Scientist: The target is a DUF3761 domain-containing protein from Mycobacteriales.

Target sequence: MPSTVDPGRPGETAATSPAAGPADGDPPSTTVAAEDYRLREGGLGGDVYFVSPTGNIHCRLGDWTVAAAGCQAKGAPVPPGGEKECAGNEIYPASSLSRGYLLYPDRARPICFNQGYLGAPNAKKLPYNSSVAANGYTCTSRVEGVTCLTAAGAHGFFMSTQALRSW

Starting binder: MDKKLEKLLKEIAKSLSPEQLEELIFLLITKQKQYKKIFKKFGASDEQIKEIEKFHKQYKGGKFFVLSTKILAKILKEIQ

Modelled complex:
Amino acid sequence: MPSTVDPGRPGETAATSPAAGPADGDPPSTTVAAEDYRLREGGLGGDVYFVSPTGNIHCRLGDWTVAAAGCQAKGAPVPPGGEKECAGNEIYPASSLSRGYLLYPDRARPICFNQGYLGAPNAKKLPYNSSVAANGYTCTSRVEGVTCLTAAGAHGFFMSTQALRSW
Amino acid sequence: MDKKLEKLLKEIAKSLSPEQLEELIFLLITKQKQYKKIFKKFGASDEQIKEIEKFHKQYKGGKFFVLSTKILAKILKEIQ
């Protein structure tokens, strides 16, 4: 049971009814057009790429059959459940690895990378309180981090440079 | 898509089971600095490794891996 995945904000004050307020407790987000984040040049294959507003979290919503969606960050801690994968070895020591998740339709997998795979040098920033969707995945950028979900939110992850969790 | 790279990757993938091809793709996503050792583990000849290195230089490292994993994933989809 993912104890960190209470996505609702049940304590939101009901005293106001803002024009676009959420019904379920999550703050509202603006959905951006995926085409504004799609990179087709230089072999990037037409996937959606974005980076967090601070530049620290690099994400891709790729189209593929095994795992092309996810986020990675150099400064992030080892994700829970990724300790063995992220331990490193004499060829790629733990300090050289970036941390994150690959998101499949049926699970989020904690992963370490020994090189950038999910980033692109000209990826646009996804503004805070904005969401982008592609290939059955939706990612939302917030000041506290990036959340990416499968359809209906059955699986997903949250990451920042300070905390990572998945469900 | 570079048809010469696709032909090379198809040649390497011909001898691989679907499970082996999935593992190759995963390692090229996560362990890119060891790509020559990875391709050799999955049966690439020394000549094929030299050609892979040419493409790696041509496509500036990171783009090479995105192209290669997309091509290999397409091959995996076709054999399933």

Every structure and binding effect here is a computer prediction, not a measurement.

Is the Phe26→Met + Lys63→Glu candidate predicted to be a poorer binder than the starting design?

Colleague: No, it is predicted to be a far better one, so both mutations carry forward. Binder Phe26 rests against target Arg109 and Ile111, which methionine only grazes. Binder Lys63 has no stable partner, while glutamate meets target Leu44. Either mutation could be responsible.

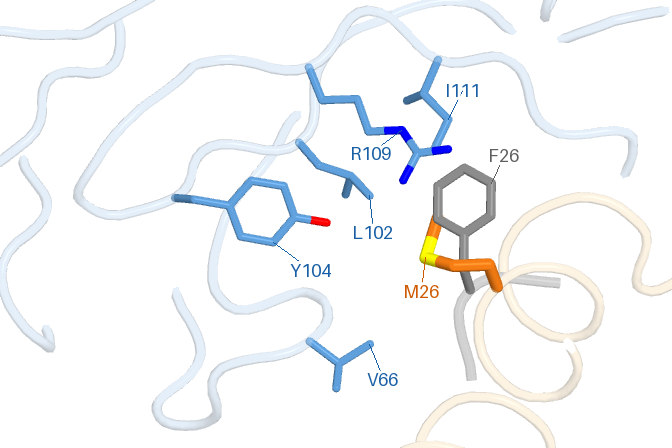
Phe26→Met beside target Arg109 and Ile111, with the old side chain gray, the new one orange and target residues blue. The close-ups each come from a single predicted structure, whose polar contacts are dashed; the discussion ignores those that don't recur across predictions.

Scientist: Is Gln34→Val + Gly62→Tyr stronger or weaker than the best design so far?

Colleague: Weaker, as modelled. Valine trades contact with target Tyr92 for Ile91 and cannot make glutamine's hydrogen bond to Asn114. Tyrosine reaches target Leu44, Ala120 and Pro121, but the added contact brings no net gain.

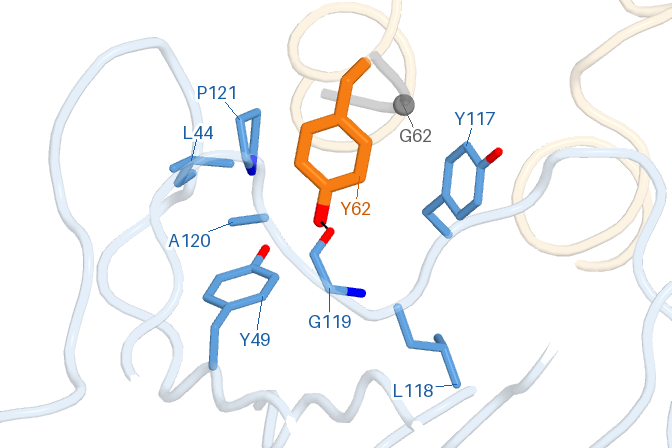
Gly62→Tyr with target Leu44, Ala120 and Pro121.

Scientist: Does Met26→Arg + Thr30→His + Thr69→Asn hold onto the target as well as before?

Colleague: No, it is predicted to hold far less well, with no reliable placement. In the best design so far, Thr30 fits against target Ile111, and Thr69 hydrogen-bonds to target Tyr117. Their replacements may fit badly, and arginine may be repelled by target Arg109.

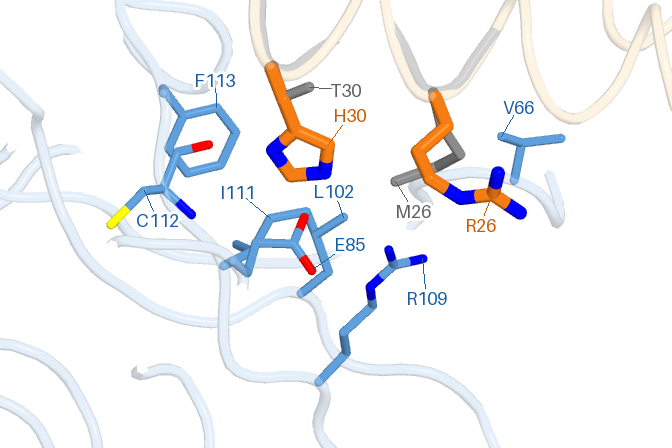
Thr30→His + Met26→Arg laid onto the earlier design's pose, near target Arg109, Ile111 and Phe113.

Scientist: What's the verdict on Ile25→Val + Gln34→Met?

Colleague: Unfavourable, with much weaker predicted binding. The shorter valine loses isoleucine's contact with target Val66. Methionine still touches target Tyr92 but lacks the amide that bonds to Asn114. Binder Lys33 also loses its backbone hydrogen bond to that asparagine.

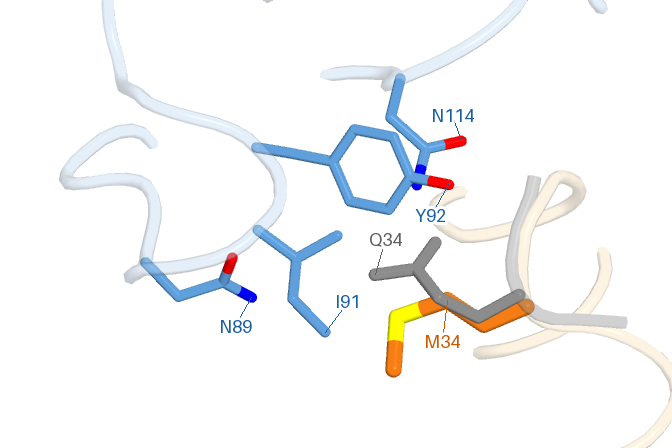
Gln34→Met with target Tyr92 and Asn114.

Scientist: Is Gln32→His + Lys33→Tyr + Thr69→Ile a poorer binder?

Colleague: Yes, far poorer in the prediction, and no convincing complex emerges. Binder Gln32 and Lys33 make backbone hydrogen bonds to target Asn114, which rings might disturb. Isoleucine also lacks the hydroxyl that links binder Thr69 to target Tyr117.

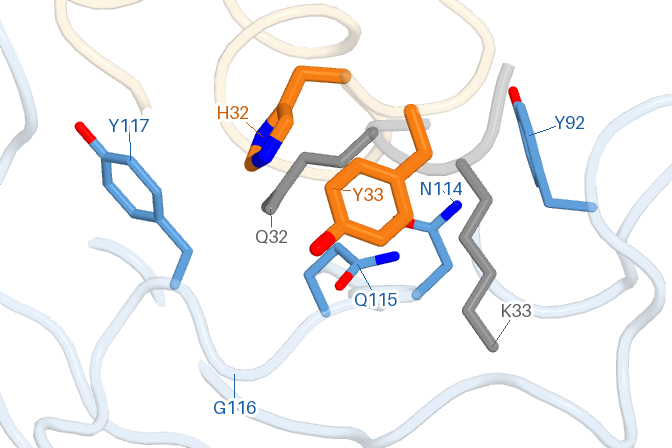
Gln32→His + Lys33→Tyr with target Tyr92, Asn114 and Gln115.

Scientist: Is Ile29→Phe + Glu63→Asp + Leu67→Ser stronger or weaker than the best design so far?

Colleague: Far weaker by prediction, with its position on the target uncertain. Binder Ile29 nestles against target Phe113 and Tyr117, where a ring may be too large. The shorter aspartate and serine may miss target Leu44 and Gly43, which their predecessors touch.

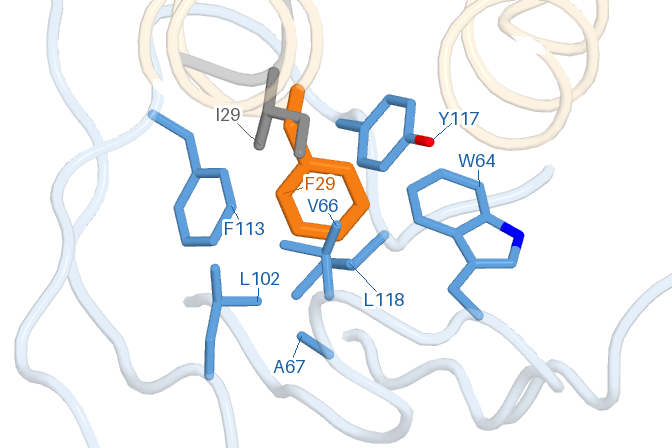
Ile29→Phe with target Phe113 and Tyr117.

Scientist: Does Leu27→Gly + Lys33→Leu + Gly62→Asn still hold onto the target as well?

Colleague: Yes, and even better as modelled, so all three mutations carry forward. Where binder Gly62 only brushes the target, asparagine lies against target Tyr117 and hydrogen-bonds to the backbone of that residue and Gly119. An amide suits exposed loop backbone, so this may explain the gain, though it isn't isolated. Binder Leu33 keeps lysine's contacts with target Asn114 and Gln115 but leaves Tyr92. Binder position 27 has no lasting contact either way.

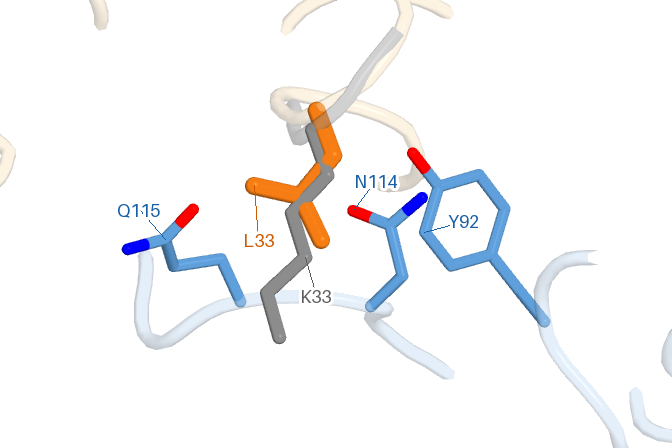
Lys33→Leu with target Tyr92, Asn114 and Gln115.

Scientist: What's the verdict on Leu28→Ala + Gln32→Trp?

Colleague: Unfavourable: its modelled hold is much weaker. Tryptophan still meets target Gln115, but binder positions 32 and 33 lose their backbone hydrogen bonds to target Asn114, perhaps because the bulky ring displaces the loop. Binder position 28 makes only glancing contact before and after.

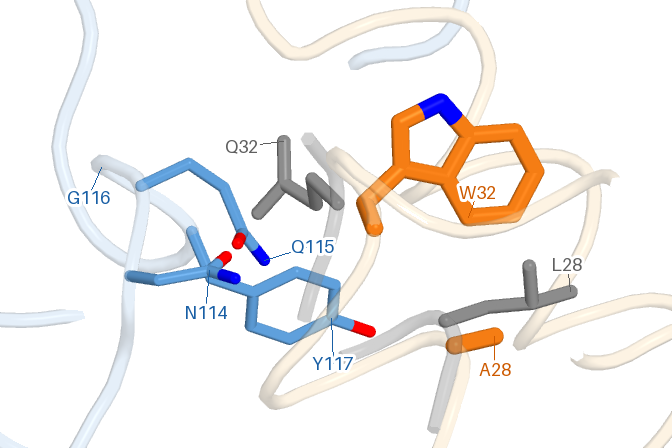
Gln32→Trp + Leu28→Ala with target Asn114, Gln115 and Tyr117.

Scientist: Is Leu33→Lys + Gln34→Glu + Lys57→Ser a poorer binder?

Colleague: No, it is predicted to be about equivalent, and isn't kept. Lysine regains target Tyr92, and glutamate adds a hydrogen bond to target Asn114. Binder position 57 stays out of steady contact. The cost of taking charged groups out of water may offset the additions.

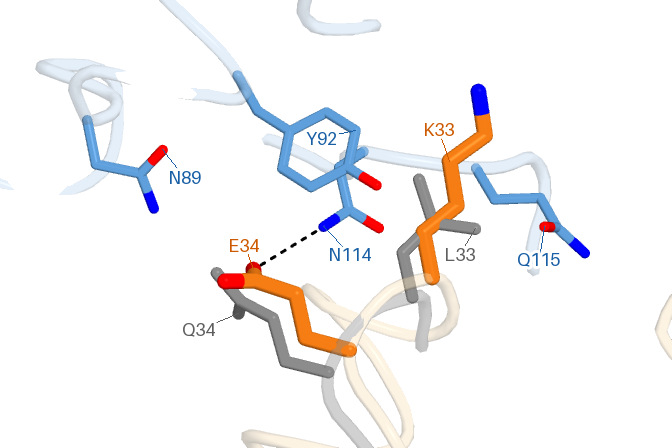
Leu33→Lys + Gln34→Glu with target Tyr92 and Asn114.

Scientist: Is Met26→Phe + Leu33→Lys + Glu63→Gln stronger or weaker?

Colleague: Much weaker, as computed. Phenylalanine makes fuller contact than methionine, including with target Arg109 and Ile111, and lysine swaps target Gln115 for Tyr92. Glutamine only skims target Gly42, Gly43 and Leu44, where glutamate sits closely. This fits the first candidate's preference for binder Met26 with Glu63, without separating them.

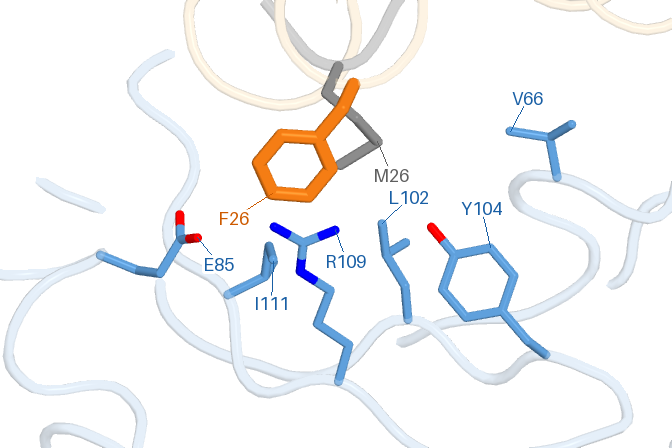
Met26→Phe with target Glu85, Leu102, Arg109 and Ile111.

Scientist: Does Ile29→Met + Leu33→Lys hold on as well as before?

Colleague: No, it is expected to hold less well. Methionine exchanges target Phe113 for Leu102, while lysine adds contact with target Tyr92. Branched isoleucine may fit the patch at target Phe113 better, since binder Lys33 is tolerated alongside Glu34.

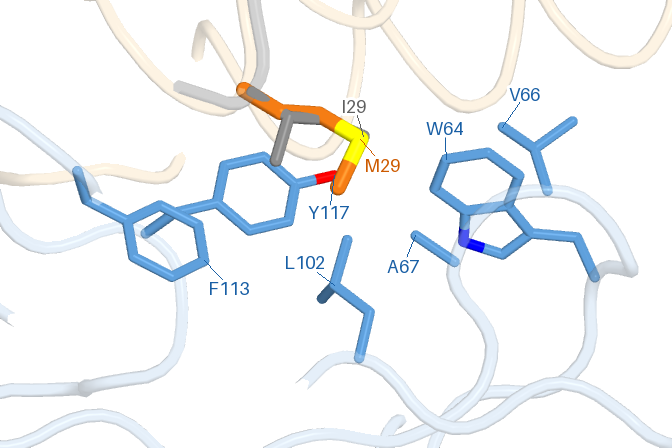
Ile29→Met with target Leu102, Phe113 and Tyr117.

Scientist: What's the verdict on Thr69→Leu + Leu76→Ile?

Colleague: Unfavourable, with a large predicted loss of binding. Binder Leu69 cannot make threonine's hydrogen bond to target Tyr117 and meets target Leu44 and Trp64 instead. The binder shifts, and its Ile29 also leaves that tyrosine. Binder position 76 remains peripheral, so the change at 69 is the likelier cause.

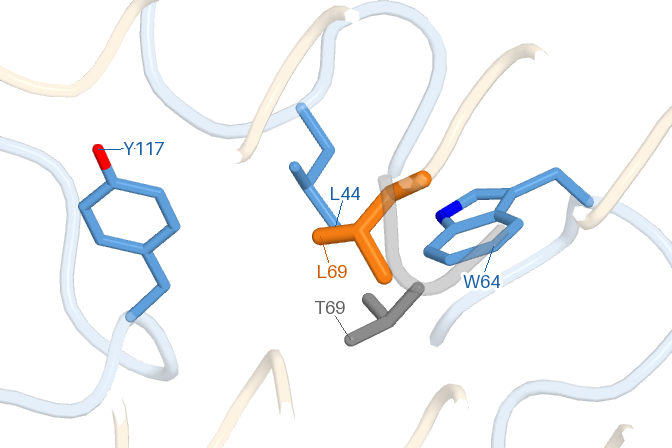
Thr69→Leu with target Leu44, Trp64 and Tyr117.

Scientist: Is Leu33→Lys + Gln34→Glu a poorer binder than the best design so far?

Colleague: No, a roughly equivalent one in the prediction, so nothing changes. The added contact with target Tyr92 and hydrogen bond to Asn114 again bring no benefit. The earlier Lys57→Ser therefore seems to matter little.

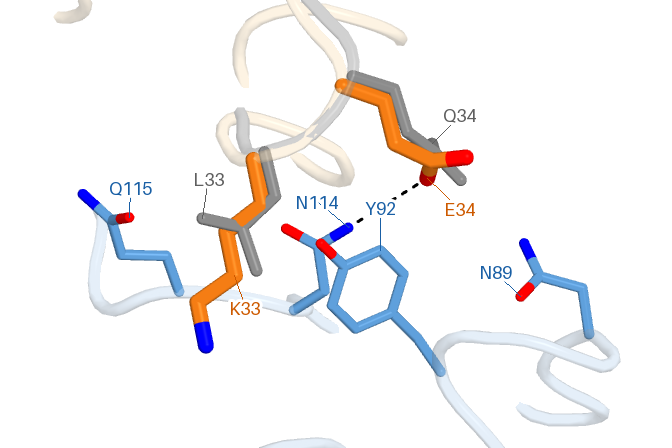
Leu33→Lys + Gln34→Glu near target Tyr92, Asn114 and Gln115.

Scientist: Is Thr30→Val + Glu63→Leu stronger or weaker?

Colleague: Far weaker as modelled, with no dependable binding arrangement. In the best design so far, Thr30 sits against target Ile111, and Glu63 along target Gly42 to Leu44. Both mutations remove polar groups, which suggests that similar size is not enough for at least one site.

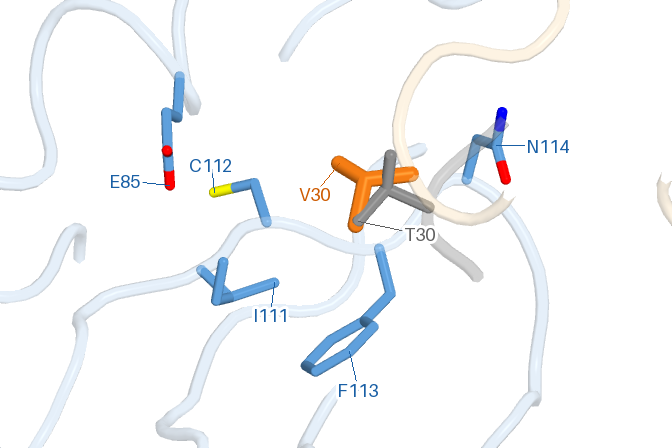
Thr30→Val with target Ile111, Phe113 and Asn114.

Scientist: Does Gln34→Pro + Lys37→Glu still hold on as well?

Colleague: Yes, and even better by prediction, so both are kept. Binder position 34 moves from target Tyr92 to Ile91, which binder Glu37 now brushes. Binder Gln32 and Leu33 give up their backbone hydrogen bonds to target Asn114, binder Lys31 takes over, and the backbones of binder Leu28 and Ile29 bond to target Gln115. Proline's rigidity may encourage this rearrangement.

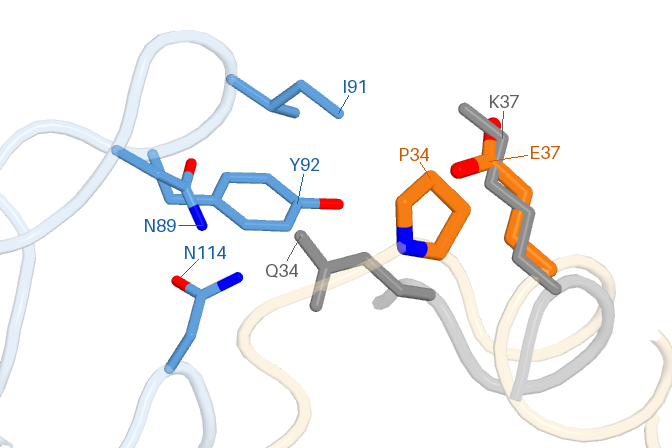
Gln34→Pro + Lys37→Glu with target Ile91, Tyr92 and Asn114.

Scientist: What's the verdict on Lys31→Ser + Asn62→Tyr?

Colleague: Unfavourable: predicted binding falls sharply. Tyrosine reaches target Pro121 but forfeits asparagine's hydrogen bonds to the backbone of target Gly116, Tyr117 and Gly119. Serine loses lysine's contact with target Gln115, and binder Ile29 and Thr30 lose backbone hydrogen bonds too.

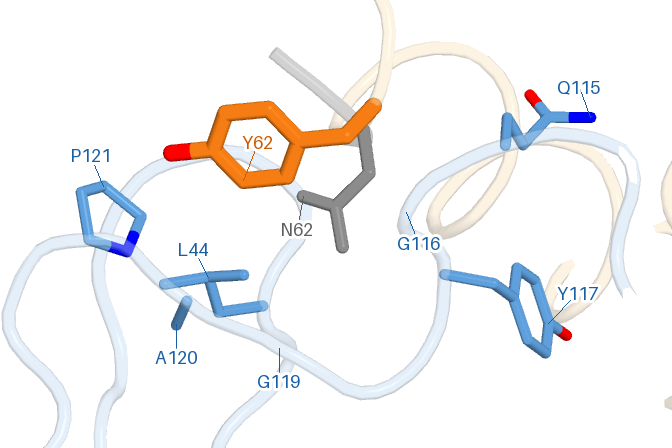
Asn62→Tyr with target Gly116, Tyr117, Gly119 and Pro121.

Scientist: Which design is best overall?

Colleague: The one carrying Phe26→Met + Leu27→Gly + Lys33→Leu + Gln34→Pro + Lys37→Glu + Gly62→Asn + Lys63→Glu. It is predicted to bind far better than the start, with a confidently modelled interface.

Its sequence: MDKKLEKLLKEIAKSLSPEQLEELIMGLITKQLPYKEIFKKFGASDEQIKEIEKFHKQYKGNEFFVLSTKILAKILKEIQ

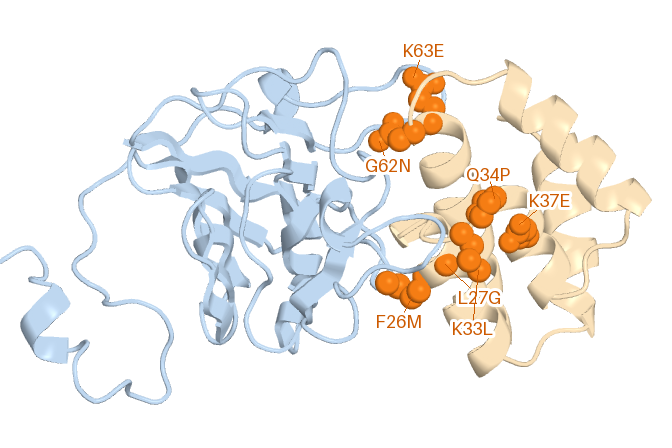
The final complex, with the target pale blue, the binder pale orange and side chains that differ from the start as orange spheres.

Scientist: What does this target want from a binder?

Colleague: The predictions favour compact hydrophobic contacts surrounded by well-placed hydrogen bonds. Binder Ile29 sits against target Phe113 and Tyr117, and binder Ile25 against target Val66. Small polar side chains suit three binder sites: Thr30 beside target Ile111, Thr69 bonding to target Tyr117, and Asn62 bonding to the nearby loop backbone. On the binder, Met26 with Glu63 is favoured, as is Pro34 with Glu37, along with a backbone able to bond to target Asn114 and Gln115.

Because the mutations come in groups, individual preferences remain inferences. Still, the predictions argue against aromatic rings at binder positions 29, 32 and 62, against hydrophobic replacements at 30, 63 and 69, and against assuming that more contact means tighter binding.